A phenylalanine in a helical, alanine-rich stretch of the target stood out at this site, where side chains from both helices of a 63-residue minibinder gathered around it. The target was a phasin domain-containing protein from Alphaproteobacteria.

Target sequence: MADPIYQVPNEVRDFAEKSVEQARKAFEGFAGAAHKALHSSSDLPLVPSEAKDMGAKAFSYAEANVNAAFDLAQKLVHAKDPQEVFQLQSEFVKTQLNSIQEQTKELGAAFQRVTTKKT

Starting binder: SRAIYRTVRILRRARAQAKAAYDAILRGNIDPRIKRELEDEWREFRREFDRLVDDLIEMARSN

That phenylalanine, target F30, belonged to a long, largely nonpolar surface. All structures here were modelled, and every effect on binding came from calculation rather than measurement. Each trial edited the best design so far, called the parent sequence.

## Trial 1: Along helix 2

E48I, D55N and E58K together were predicted to be neutral. Isoleucine touched target Q22, A23 and A26 as glutamate had, suggesting that this contact needed no charge. Asparagine kept the hydrogen bond to target S19 and added contact with F15, while lysine found no lasting partner.

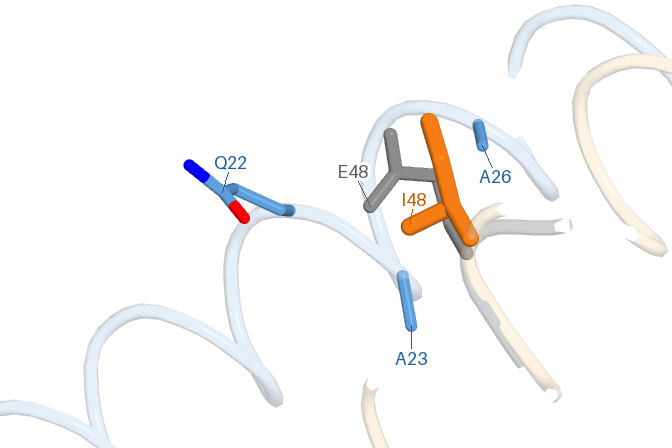
E48I beside target Q22, A23 and A26, with the old side chain gray, the new one orange and target residues blue. Here and below, any dashes link polar atoms that lie close in one sampled model; only those that persist from model to model count as bonds in the text.

## Trial 2: Arginine 51

R51G left the ranking essentially unchanged. The arginine, in helix 2, had only grazed target S19, so there was little to lose. Elsewhere, binder F49 gained contact with target F70, and binder S62 left target V12.

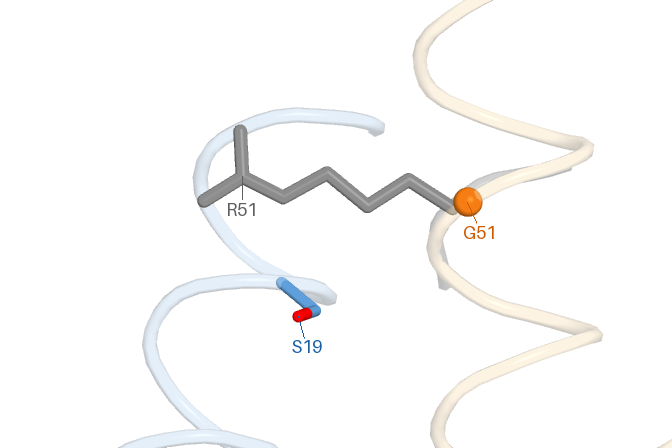
R51G near target S19.

## Trial 3: Leucine 52

L52M came out level in the prediction. From helix 2, methionine lay against target S19, V20, A23 and F70 just as leucine had. The patch apparently accepted either nonpolar shape.

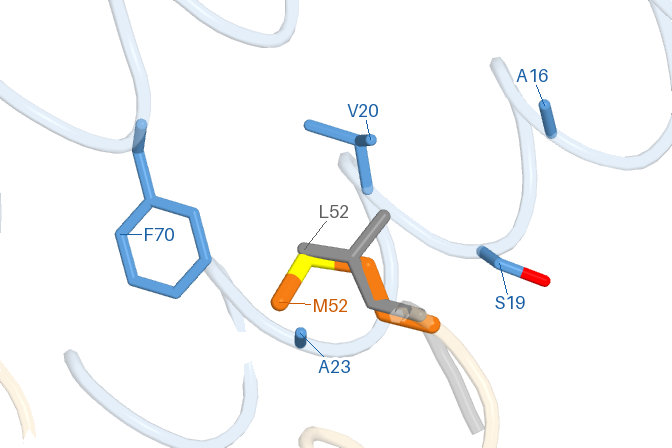
L52M among target A16, S19, V20, A23 and F70.

## Trial 4: Along helix 1

With R6Q, Q17H and I25K, the design ranked about the same. Glutamine formed a hydrogen bond to target Q89 while binder T7 lost its own, possibly an even trade. Histidine preserved the bond to target N65, and lysine kept contact with target L38 but not A34.

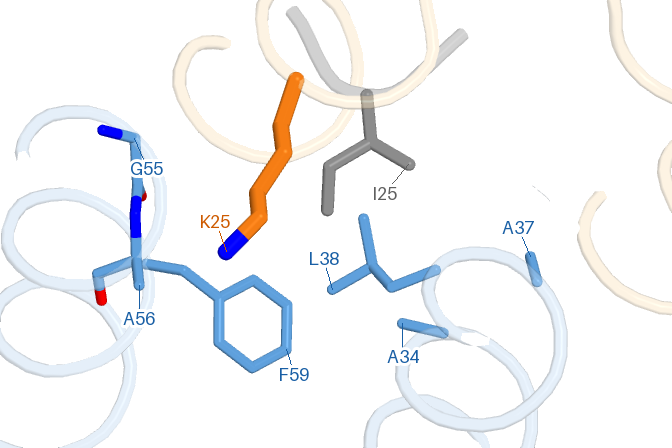
I25K with target A34, A37, L38 and F59.

## Trial 5: Glutamate 44

E44I made no appreciable predicted difference. Both side chains merely brushed target A26 from helix 2, so the added nonpolar surface probably had little to cover.

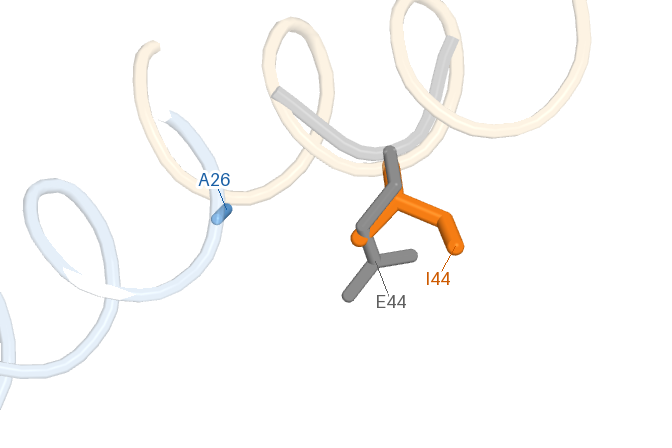
E44I near target A26.

## Trial 6: Both helices and the loop

The combination of R15F, N29G and S62L was predicted to be neutral. Phenylalanine lost the arginine's faint contact with target V66, and glycine in the connecting loop gave up target L44. Leucine took over the serine's contact with target V12, so neither new hydrophobic residue found a fresh partner.

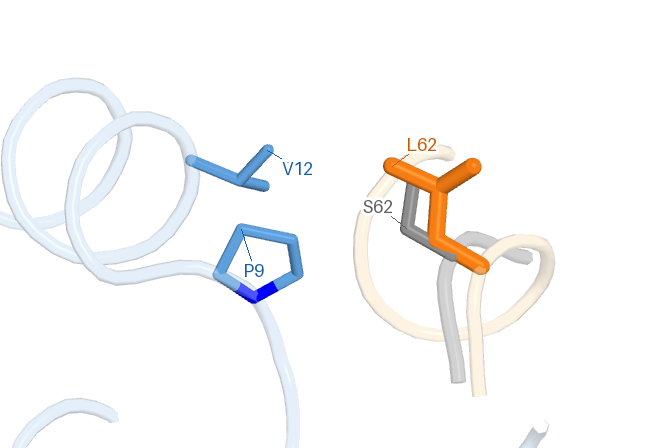
S62L beside target P9 and V12.

## Trial 7: Isoleucine 10

I10V ranked alongside the parent sequence. Although a carbon smaller, valine in helix 1 still met target A69 and F92 and also touched L72. Either branched side chain seemed adequate.

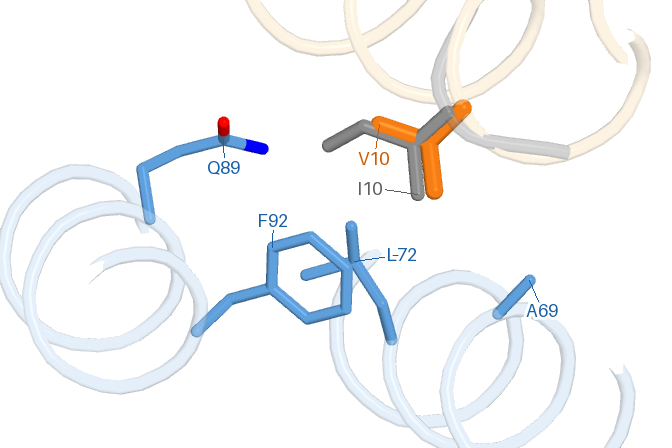
I10V among target A69, L72, Q89 and F92.

## Trial 8: The ends of helix 2

I34L, E58Y and S62Y came out neither ahead nor behind in the prediction. Both tyrosines rested on target V12, and binder Y62 also covered target V8 and P9. Leucine retained target K36 but lost A37. The contacts did not reveal why the wider aromatic coverage brought no net gain.

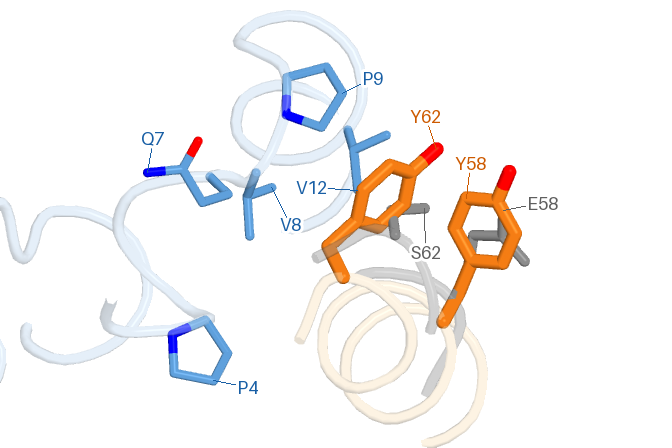
S62Y and E58Y near target V8, P9 and V12.

## Trial 9: Alanines and acids

The prediction hardly moved with A21D, E41A and D55A. Aspartate in helix 1 lost the alanine's contact with target F59. In helix 2, binder A41 kept target F30 but no longer reached G29 or A33. Binder A55 exchanged a hydrogen bond to target S19 for nonpolar contact with F15 and A16. Gains and losses may have cancelled.

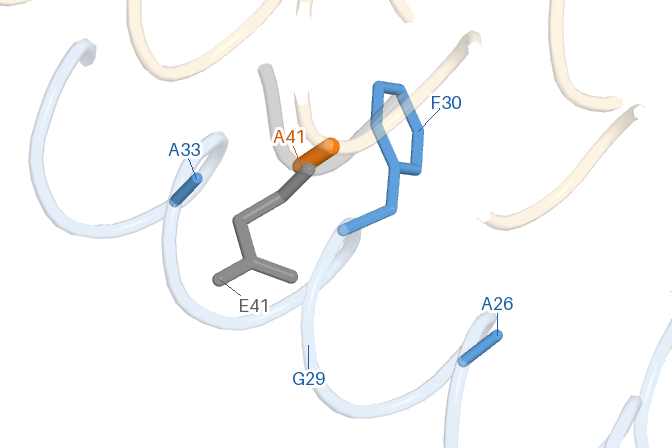
E41A facing target A26, G29, F30 and A33.

## Trial 10: The N-terminal loop and helix 2

A3L, W42F and D50N were jointly predicted to be neutral. Leucine reached target P82, V85 and F86, keeping the backbone hydrogen bond to Q89 but losing that to D3. Phenylalanine replaced tryptophan against target F30, preserving an aromatic pair, and binder position 50 stayed off the interface.

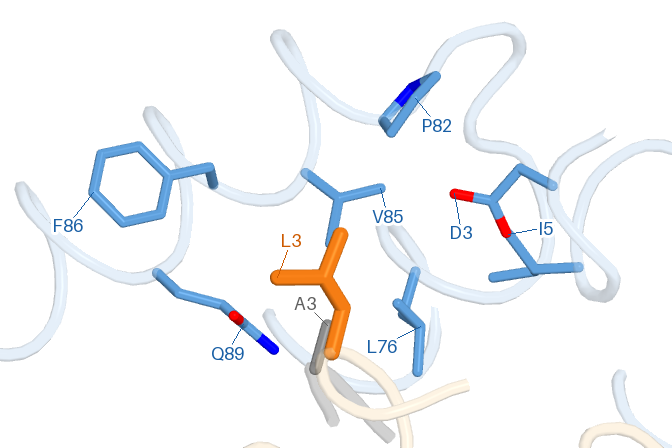
A3L with target D3, P82, V85, F86 and Q89.

## Trial 11: Positions 1, 21 and 51

S1N, A21M and R51E came out behind in the prediction. The binder's first residue lost its backbone hydrogen bond to target D3. Methionine in helix 1 touched target F27, F30 and A62 as well as F59, while glutamate, like arginine, only skimmed target S19. Crowding among the aromatic rings or the lost bond could have been responsible, but no edit was tested alone.

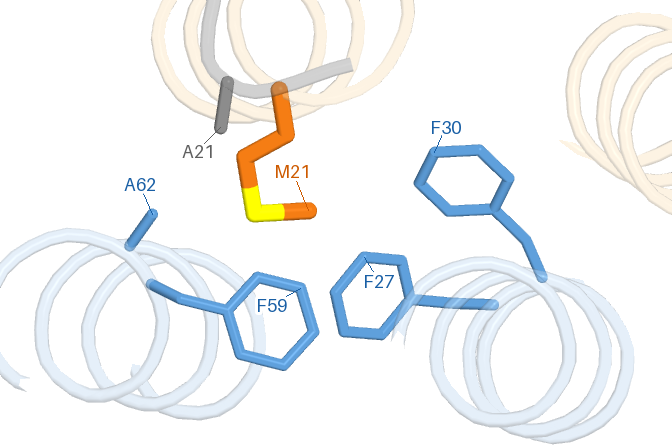
A21M among target F27, F30, F59 and A62.

## Trial 12: Positions 2, 18 and 49

Together, R2E, A18G and F49I were predicted to be deleterious. The alanine in helix 1 had lightly touched target F27, F30, A62 and V66, whereas glycine brushed only F30. Glutamate lost a faint contact with target D3, and isoleucine one with target F70. Glycine may have loosened the helix, or glutamate repelled the target aspartate, but these effects could not be separated.

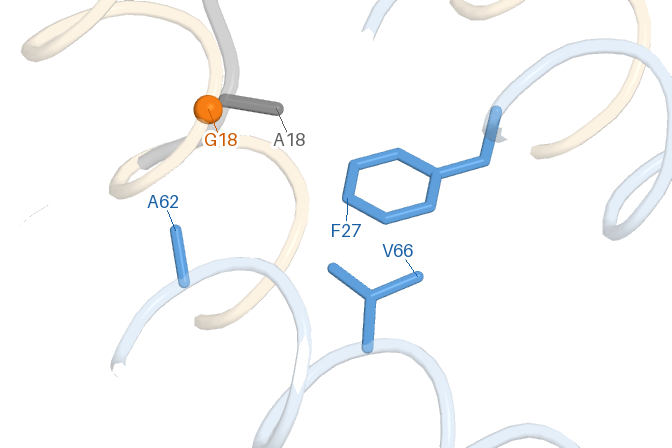
A18G near target F27, A62 and V66.

## Trial 13: Arginine 6

R6P ranked better and was carried forward into the parent sequence. Arginine had scarcely reached target Q89, but proline settled against it, and the backbone of binder T7 gained a hydrogen bond to the same glutamine. Proline usually disrupts the middle of a helix but can suit its first turn, so it may have steadied the start of helix 1. Elsewhere, binder F49 gained target F70, and binder I4 lost target I5.

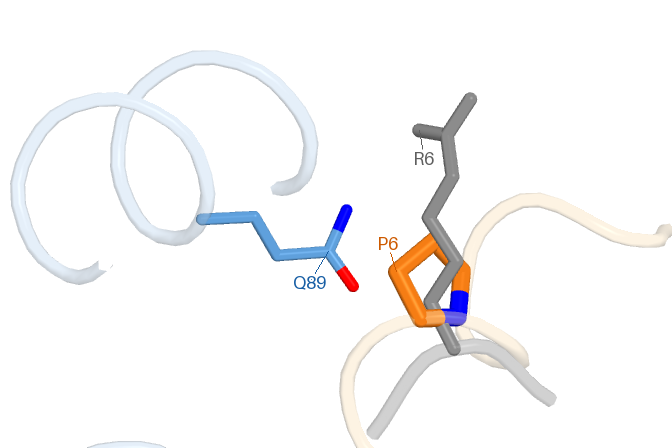
R6P beside target Q89.

## Trial 14: Positions 42, 58 and 62

W42F, E58R and S62A ranked level with the new parent sequence. Phenylalanine again maintained contact with target F30, arginine remained at the fringe of target V12, and alanine lost the contact that serine now made with target P9. That contact at the end of helix 2 appeared dispensable.

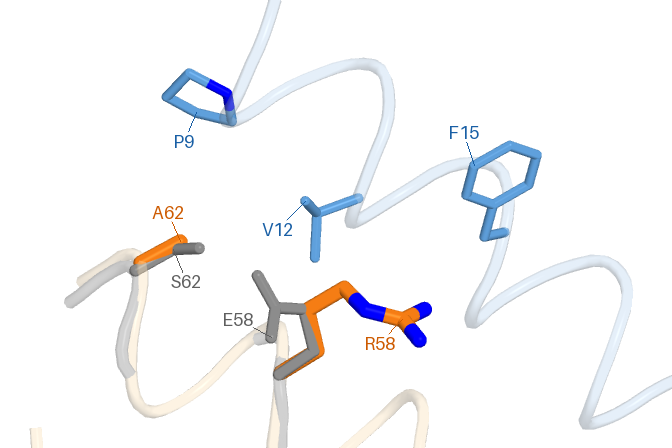
S62A and E58R near target P9, V12 and F15.

## Trial 15: Three smaller side chains

L38S, D55A and N63S came out ahead in the prediction, and all three entered the parent sequence. Alanine gave up the hydrogen bond to target S19 and lay against F15 and A16. Nearby, binder R51, E58 and M59 gained contact with target F15, V12 and A16, respectively. Binder S38 kept target A33 but lost F30 and A34, and the terminal serine remained peripheral.

A small, helix-favoring alanine may have let helix 2 fit this nonpolar patch more closely. However, D55A had also been part of the neutral trial 9, so it could not be credited alone.

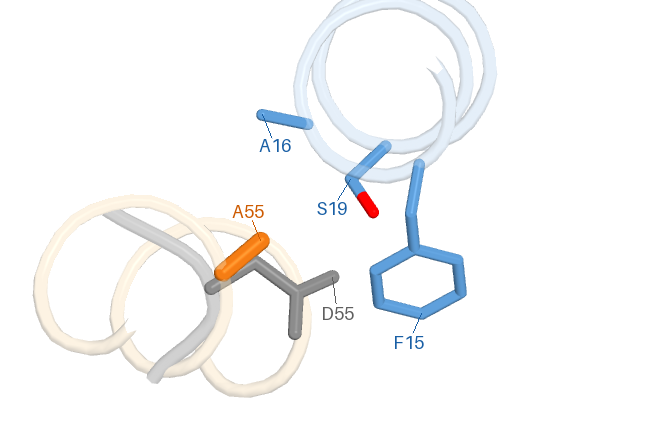
D55A facing target F15, A16 and S19.

## Trial 16: Glutamate 41

E41M was predicted to be neutral and was not kept. Methionine in helix 2 retained target G29 and F30 but lost A33. A more hydrophobic neighbor for that ring apparently offered no advantage.

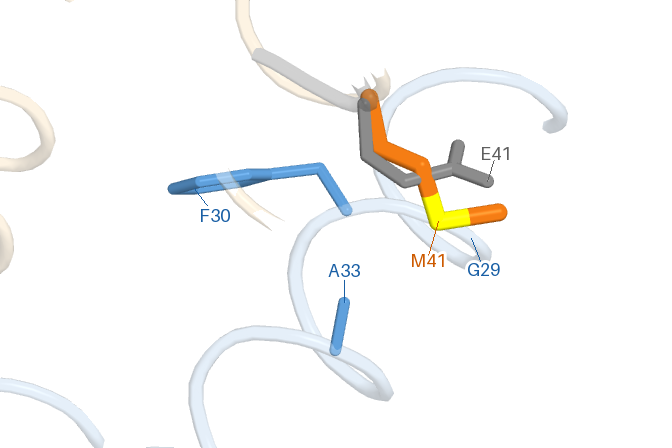
E41M beside target G29, F30 and A33.

## The final design and what the target wanted

The best design carried R6P, L38S, D55A and N63S. It ranked far better than the start, with a confidently predicted interface.

Final binder: SRAIYPTVRILRRARAQAKAAYDAILRGNIDPRIKRESEDEWREFRREFDRLVDALIEMARSS

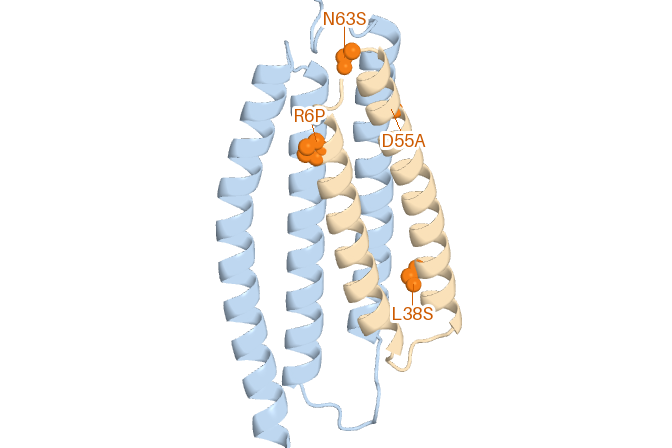
The final complex, with the target pale blue, the binder pale orange and side chains that differ from the start as orange spheres.

The predictions favored two helices presenting a mostly nonpolar face. Binder Y22 and W42 met target F30, binder L11, F45, F49 and L52 surrounded target F70, and binder M59 covered an aliphatic patch including target V8, V12 and V77. Polar links joined binder T7, Q17 and E37 to target Q89, N65 and K36, respectively. Many of these positions were never edited, so their importance was inferred from contacts alone. Similar side chains were tolerated in I10V, W42F and L52M.

The preferred binder had proline at position 6, and alanine at 55 in combination with serines at 38 and 63. Extra hydrophobic bulk at binder positions 3, 58 and 62 brought no predicted benefit in the combinations tried. The predictions also argued for keeping alanine at binder positions 18 and 21, near the target's clustered phenylalanines: designs with glycine at the former or methionine at the latter ranked worse, although accompanying edits may have been to blame.